# Tuning a minibinder against a plant TIR domain-containing protein

The target is a TIR domain-containing protein from Pentapetalae: MAGEDDDGDAVSSTPGGFRLRWDVFLSFRGEDTRATITKSLYEALKSRGVRVFLDDDGLDRGDDIAPSLLEAIDDSAAAIVVLSRRYADSRWCLEELAKICESSRRCLILPVFYQVDPSDVRRQRGPFSEHFSAHELQYGNAVVSRWRSAMAKVGGKAGYVCNSSR

The starting minibinder: QVKYIEFDNKKEGIEMIELYIAIVISKRYDPDSPQFKRALEILSNASSLSPEGRKFLLDKIESYFSEYPDDDDEEFREIIKKFLSKA

Here is the predicted structure of the unmutated complex.
Amino acid sequence: MAGEDDDGDAVSSTPGGFRLRWDVFLSFRGEDTRATITKSLYEALKSRGVRVFLDDDGLDRGDDIAPSLLEAIDDSAAAIVVLSRRYADSRWCLEELAKICESSRRCLILPVFYQVDPSDVRRQRGPFSEHFSAHELQYGNAVVSRWRSAMAKVGGKAGYVCNSSR
Amino acid sequence: QVKYIEFDNKKEGIEMIELYIAIVISKRYDPDSPQFKRALEILSNASSLSPEGRKFLLDKIESYFSEYPDDDDEEFREIIKKFLSKA
Repeated sequence: MAGEDDDGDAVSSTPGGFRLRWDVFLSFRGEDTRATITKSLYEALKSRGVRVFLDDDGLDRGDDIAPSLLEAIDDSAAAIVVLSRRYADSRWCLEELAKICESSRRCLILPVFYQVDPSDVRRQRGPFSEHFSAHELQYGNAVVSRWRSAMAKVGGKAGYVCNSSR
Repeated sequence: QVKYIEFDNKKEGIEMIELYIAIVISKRYDPDSPQFKRALEILSNASSLSPEGRKFLLDKIESYFSEYPDDDDEEFREIIKKFLSKA
């Protein structure tokens, strides 16, 4: 019985980046961007060997945010947040965003404003007005205030504006 | 006062994002790691950016390194700045 290799999974993966499990957490509204800029970003980063956590939960979950999602946010070097017209329609996107913003000490935030105005994100106006009005009625003031603070924070960060001016 | 950079060209926007992520990776991993070496490979292509894109990235890099200073940063920062400053 050979006992030299008792930690059975110790050398199965290169430990580079052991301090963090993910290089990038990619937050997005699948309905708006999965087939467009989010796909392009994911494929480009992955082809460069970047470890990307792609959260495909922008749809009908019904339950609380999965614990593995919260761990992934805390174990990411950066979060790319693709803000699109229906991003704030999803309570799950807003919960992700709030967690990302609360973890910003270790997780750097890079907003990508996809066909939305950063000032509308920052002020929760334009396409986001009716989303937040509906959420206030459904979830109450305390929950929505936390989401509004996250939107204001991410909308105020230096980032990239992608207009489809074609 | 350039807080946001606009892209009509989605490919250039993605390249800018890749370069910024490479910088973040290079600060978070050991120089001997595969991730760090990969980050340097990505950064070697920074000359393909427009002059406007290079200036924006330089500004973000300066802000990032000022906020999170490290002893290893000086050589890395100089390589990036020299590479990004050339047209």

All structures and binding changes described here are computed predictions, not measurements.

## 1. Phe7Asn and Tyr64Arg

The binder's Phe7, in a loop after the first strand, rests against the target's Tyr160 and forms a backbone hydrogen bond with its Val161. Tyr64, in the binder's third helix, touches the target's Leu108.

These swaps leave the predicted interaction essentially undisturbed, so the starting design remains the running best. Asn7 loses the bond to Val161, but its backbone bonds to Tyr160, and Arg64 still reaches Leu108. Neither position seems to require an aromatic ring.

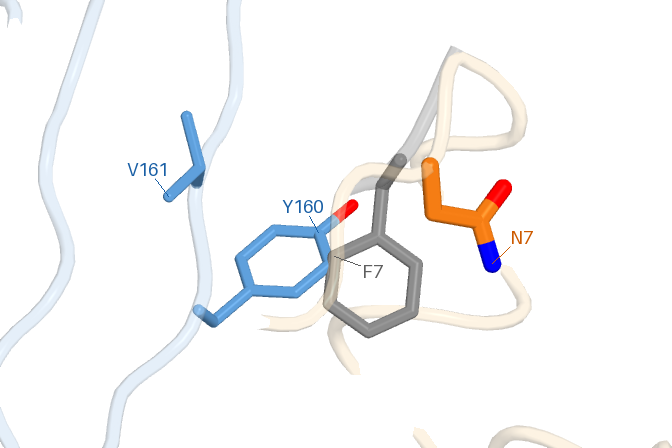
Phe7Asn beside the target's Tyr160 and Val161, with the old side chain in gray, the new one in orange and target residues in blue. In every panel, a dashed line is a polar contact in that particular model; the text follows the consensus of the predictions, so the two can differ.

## 2. Phe56His

Phe56, in the binder's third helix, also lies against the target's Tyr160.

This variant retains about the same predicted affinity and is not carried forward. The smaller, more polar histidine makes no lasting contact with the target, suggesting that the phenylalanine's contact contributes little.

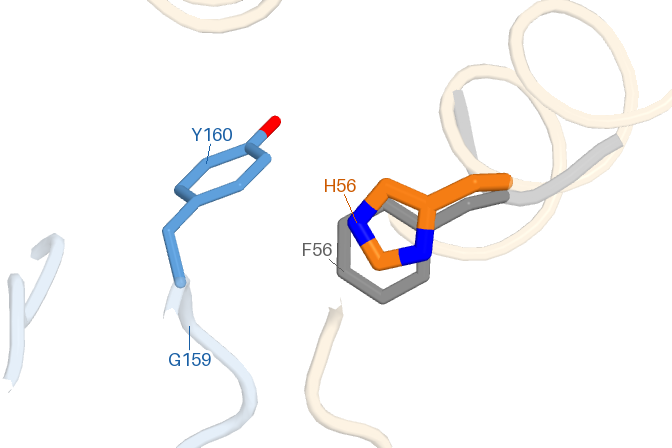
Phe56His with the target's Gly159 and Tyr160.

## 3. Arg28Phe

Arg28, late in the binder's first helix, touches the target's Leu20 and Ala77 and hydrogen-bonds to the backbone of Ala77 and Arg106.

The swap makes no real difference to predicted complex formation and is set aside. Phe28 gives up the hydrogen bonds but keeps the contacts with Leu20 and Ala77. Covering this patch may matter more than carrying a charge.

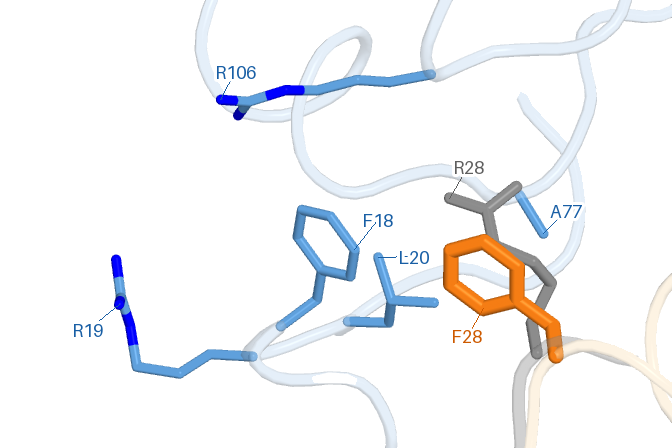
Arg28Phe among the target's Leu20, Ala77 and Arg106.

## 4. Ile17Trp

Ile17, midway along the binder's first helix, nestles among the target's Leu41, Leu110 and Tyr160.

Relative to the running best, Ile17Trp makes the predicted interaction far weaker, and it is dropped. The binder can no longer be placed reliably on the target. Tryptophan is probably too bulky for this hydrophobic pocket.

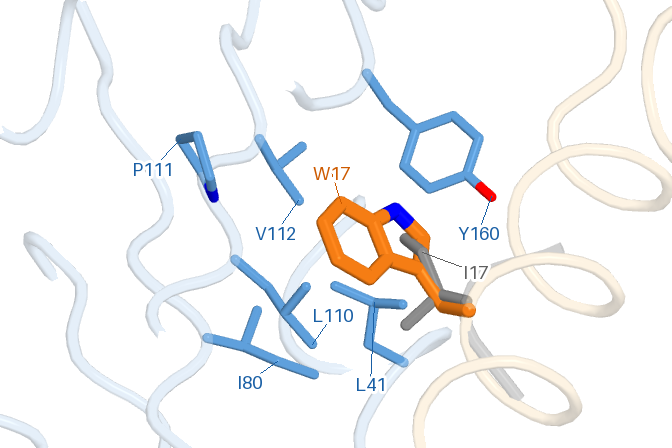
Ile17Trp with the target's Leu41, Leu110 and Tyr160.

## 5. Ile14Val and Tyr29Met

Ile14, in the binder's first helix, contacts the target's Ser40 and Leu41. Tyr29, in the loop after that helix, hydrogen-bonds to the target's Asp23 and Arg51.

The predicted verdict is a badly impaired binder, and both swaps are discarded. No dependable complex emerges. Valine shortens a hydrophobic side chain and methionine removes a hydroxyl, but the two effects cannot be separated.

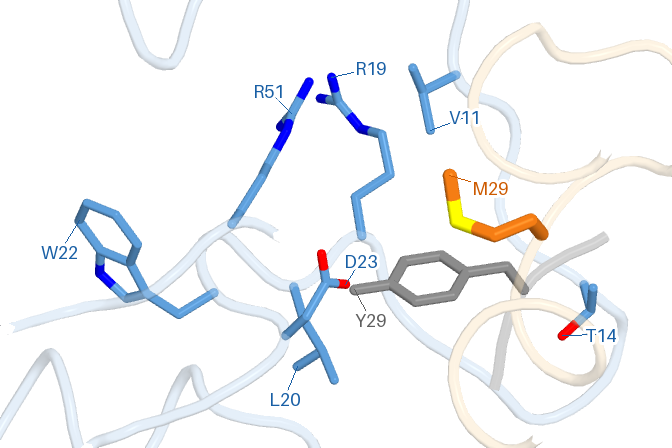
Tyr29Met near the target's Asp23 and Arg51.

## 6. Tyr4Glu and Lys10Val

Tyr4, on the binder's first strand, lies against the target's Phe113, Pro118 and Val161, and hydrogen-bonds to Arg122 and the backbone of Gly155. The binder's Lys10, in the first helix, touches the target's Ile37.

This variant's modelled grip is about as tight as before, so the running best stands. Glu4 keeps only the Val161 contact, and Val10 falls out of touch. A new salt bridge from the binder's Glu67 to the target's Lys157 may compensate, or Tyr4 may matter less than its contacts suggest.

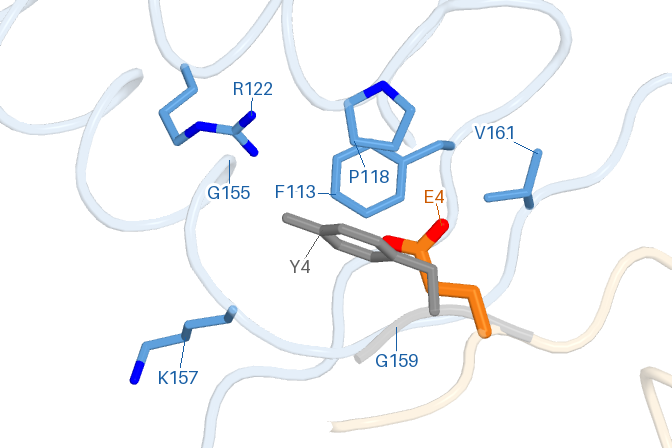
Tyr4Glu with the target's Phe113, Pro118, Arg122 and Val161.

## 7. Tyr29Arg

This time the binder's Tyr29, partner to the target's Asp23 and Arg51, changes alone.

The predicted interaction is about as strong as before, and the swap is not kept. Arg29 finds no consistent partner, and the binder shifts, bringing its Phe7 against the target's Ile37 and Val112. The tyrosine's hydrogen bonds appear dispensable. That casts suspicion on Ile14Val in variant 5, although methionine need not behave like arginine.

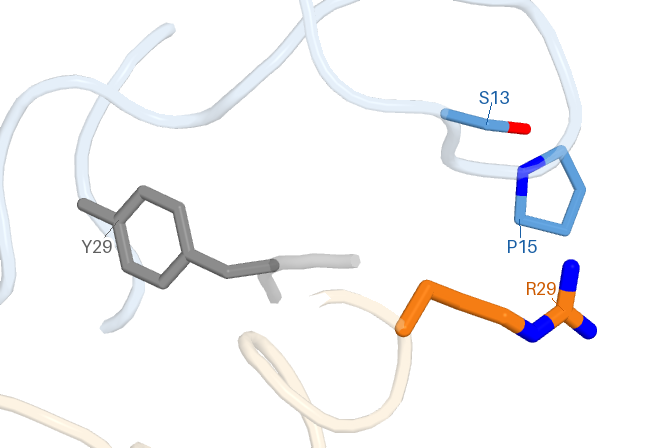
Tyr29Arg near the target's Ser13 and Pro15, with the old binder laid onto the new pose.

## 8. Glu15Leu

Glu15 sits in the binder's first helix and has no regular contact with the target.

Predicted affinity improves, and Glu15Leu becomes part of the running best. Leu15 only grazes the target's Arg48. Elsewhere, the binder's Val2 settles against the target's Gly156, Lys157 and Ala158 as Lys3 lets go of that stretch. These contacts don't clearly explain the gain, though leucine's strong preference for helices could help.

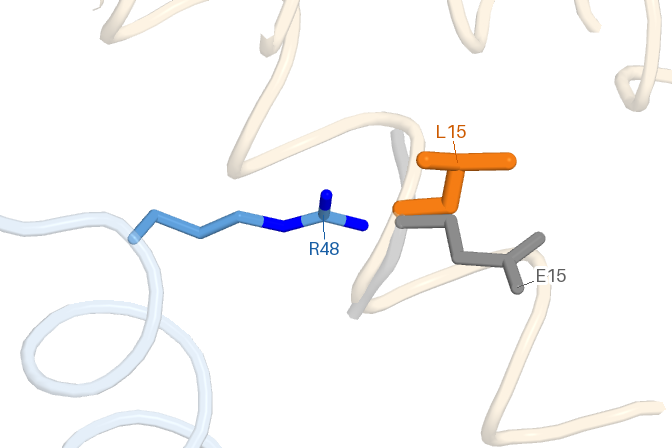
Glu15Leu beside the target's Arg48.

## 9. Ile17Met and Glu18Pro

The binder's Ile17 fills the pocket formed by the target's Leu41, Leu110 and Tyr160. Its neighbor Glu18 makes a salt bridge with the target's Arg48.

The computed consequence for complex formation is a large loss, so neither swap stays. The binder's placement becomes uncertain. Proline removes the charge and tends to break helices, making it a natural suspect, but methionine may also fit the pocket poorly.

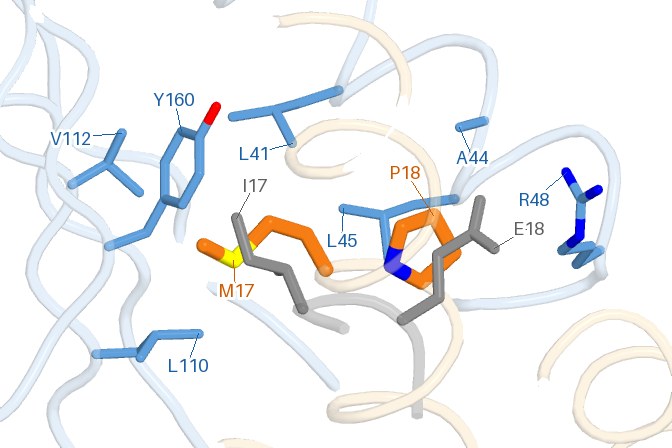
Ile17Met and Glu18Pro with the target's Leu41, Arg48, Leu110 and Tyr160.

## 10. Ile25Val

Ile25, in the binder's first helix, touches the target's Asp23 and Val50.

Compared with the running best, Ile25Val weakens the predicted interaction and is left behind. Val25 still meets Asp23 but no longer reaches Val50. Isoleucine's extra carbon probably supplies a useful hydrophobic contact.

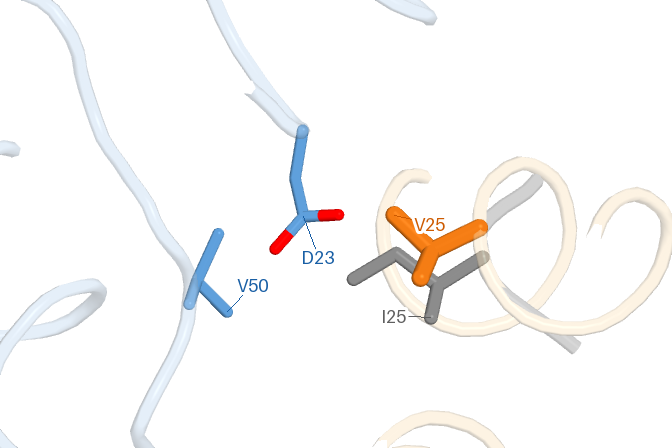
Ile25Val with the target's Asp23 and Val50.

## 11. Ile14Arg

In the running best, the binder's Ile14 leans on the target's Ser40.

The verdict is a severely impaired binder in the prediction, and Ile14 stays. Arg14 keeps the Ser40 contact and even adds a hydrogen bond to it, so local contacts don't account for the loss. A long, charged side chain may be costly to accommodate beside the target's hydrophobic Ile37 and Leu41.

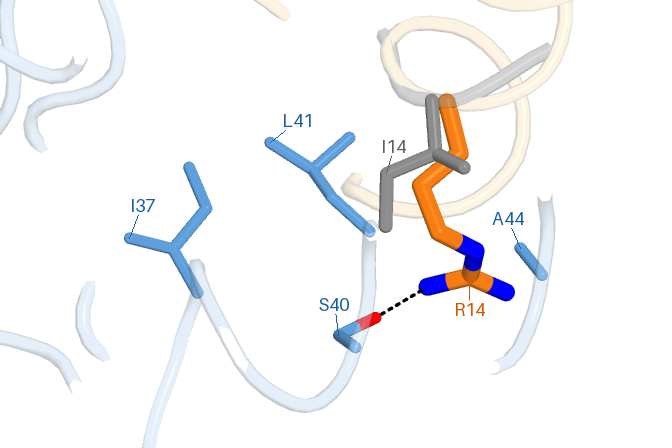
Ile14Arg among the target's Ile37, Ser40, Leu41 and Ala44.

## 12. Glu18Trp and Arg28Gln

The binder's Glu18 pairs with the target's Arg48. Its Arg28 touches the target's Leu20 and Ala77 and bonds to the backbone of Arg106.

The predicted grip is far looser than before, and the variant is dropped. No convincing binding arrangement is found. Position 28 tolerated phenylalanine, and both variants that replace Glu18 fare poorly, so the lost salt bridge is a plausible cause. Glu18 has not been changed alone, however.

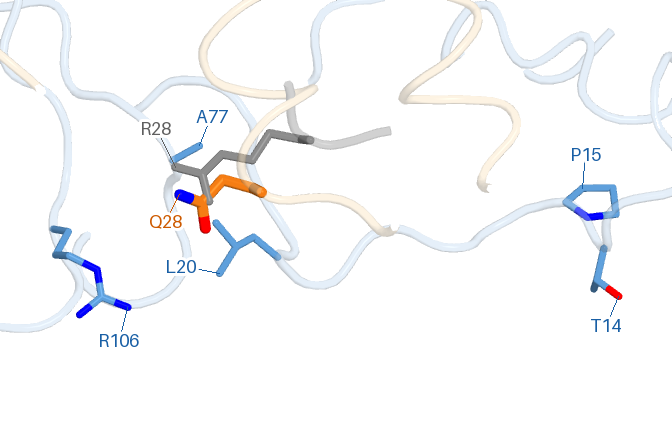
Arg28Gln near the target's Leu20, Ala77 and Arg106.

## 13. Ile17Leu and Asn45Gly

The binder's Ile17 occupies the pocket lined by the target's Leu41, Leu110 and Tyr160. Asn45, in the binder's second helix, just brushes the target's Arg48.

Together, these swaps heavily undermine the predicted interaction, and neither is kept. Leu17 retains the pocket contacts and adds the target's Val112, while Gly45 loses touch with the target. The contacts offer little explanation. Leucine's different branching could strain the fit, or glycine could destabilize its helix.

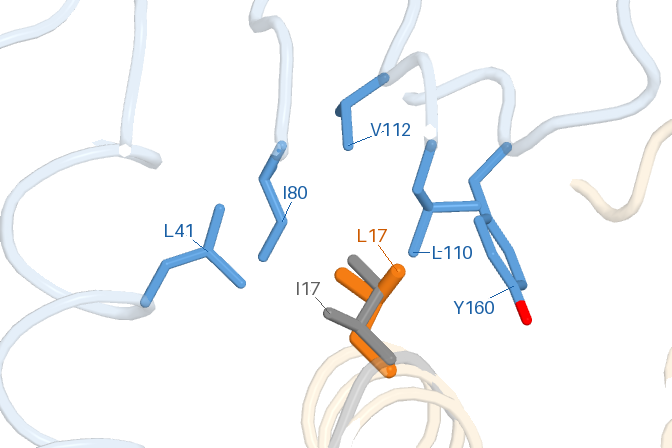
Ile17Leu with the target's Leu41, Leu110, Val112 and Tyr160.

## 14. Phe7Ile and Phe56Tyr

In the running best, the binder's Phe7 rests on the target's Tyr160, and its Phe56 touches the target's Gly159.

Predicted affinity rises, and both swaps join Glu15Leu in the running best. Ile7 keeps the Tyr160 contact and restores the starting design's backbone bond to Val161. Tyr56 lies against Tyr160 and hydrogen-bonds to the backbone of Gly159. Farther off, the binder's Asp71 gains a salt bridge to the target's Arg106. Firmer attachment to the target's strand is a likely reason, though neither swap can take sole credit.

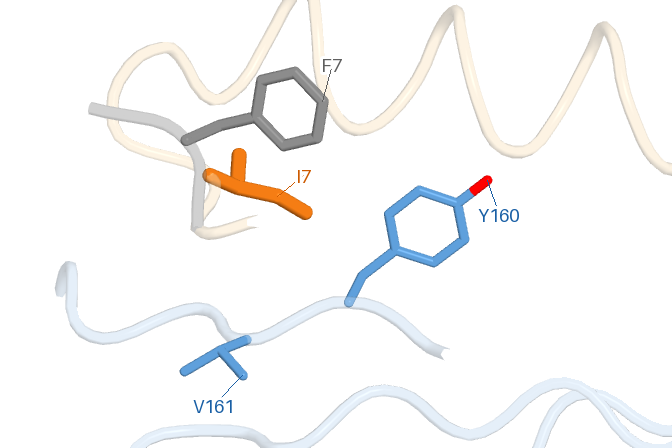
Phe7Ile beside the target's Tyr160 and Val161.

## 15. Ser33Leu

Ser33, in the loop between the binder's first two helices, makes no persistent contact with the target.

The result is a loss in predicted complex formation, so serine stays. Leu33 only skims the target's Phe18, and the binder shifts position. A mostly exposed leucine may disturb the loop while burying too little surface to compensate.

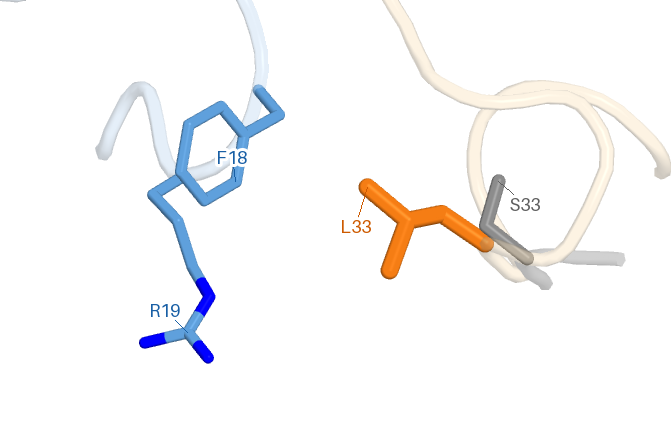
Ser33Leu near the target's Phe18 and Arg19.

## 16. Ile5Phe and Lys60Gln

The binder's Ile5 pairs with the target's strand through backbone bonds to Gly159 and Val161, and its side chain touches Tyr160. Lys60, in the binder's third helix, bonds to the backbone of the target's Ala158.

Relative to the running best, the pair strengthens the predicted interaction, and both swaps are carried forward. Phe5 preserves the strand pairing and the Tyr160 contact, while Gln60 now touches and hydrogen-bonds to Tyr160. The salt bridge from the binder's Asp71 disappears. Enclosing Tyr160 more fully may explain the gain, but the two contributions are not separable.

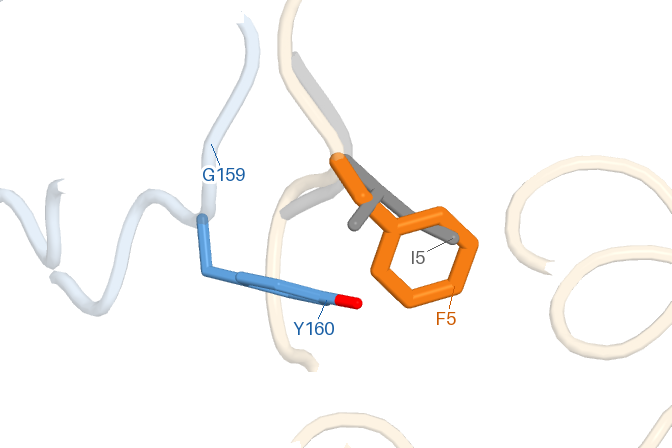
Ile5Phe with the target's Gly159 and Tyr160.

## 17. Glu6Gln

Glu6, on the binder's first strand, lightly contacts the target's Val161 and Asn163.

The predicted verdict is an equivalent binder, and the swap is not adopted. Gln6 and the neighboring Ile7 both settle against Val161 without evident benefit. The negative charge here seems unimportant.

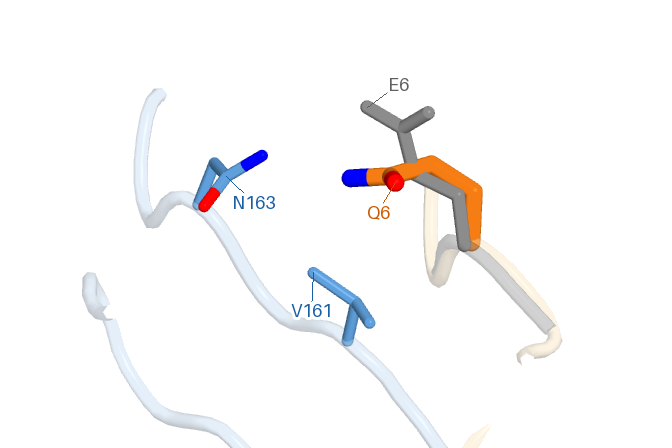
Glu6Gln beside the target's Val161 and Asn163.

## The best design

Variant 16 is the best overall, carrying Ile5Phe, Phe7Ile, Glu15Leu, Phe56Tyr and Lys60Gln. It is predicted to bind far better than the starting design, with a confidently modelled interface.

Its sequence: QVKYFEIDNKKEGILMIELYIAIVISKRYDPDSPQFKRALEILSNASSLSPEGRKYLLDQIESYFSEYPDDDDEEFREIIKKFLSKA

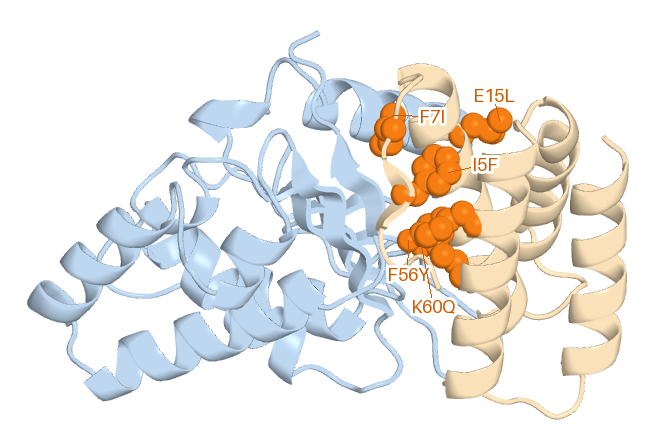
The whole final complex, with the target in pale blue, the binder in pale orange and side chains that differ from the start as orange spheres.

## What this target wants

The predictions favor a binder that pairs its backbone with the target's strand from Gly159 to Val161 and surrounds the Tyr160 side chain. On the binder, that means hydrophobic Phe5 and Ile7, with Tyr56 and Gln60 supplying hydrogen bonds. These arrived in pairs, so their individual worth is uncertain.

The binder's first helix carries the other main part of the interface. The predictions favor isoleucine at 14 beside the target's Ser40, at 17 in the pocket of Leu41, Leu110 and Tyr160, and at 25, where it reaches Val50. Glutamate at 18, opposite the target's Arg48, looks worth keeping, and leucine is preferred to glutamate at 15. Binder positions 4, 6, 10, 28, 29 and 64 appear more forgiving, each having tolerated at least one substitution.

The clearest things to avoid in the binder are bulk at 17, arginine at 14, a shorter side chain at 25 and leucine in the loop at 33. Proline or glycine within its helices also looks risky, though each was tried only alongside another swap.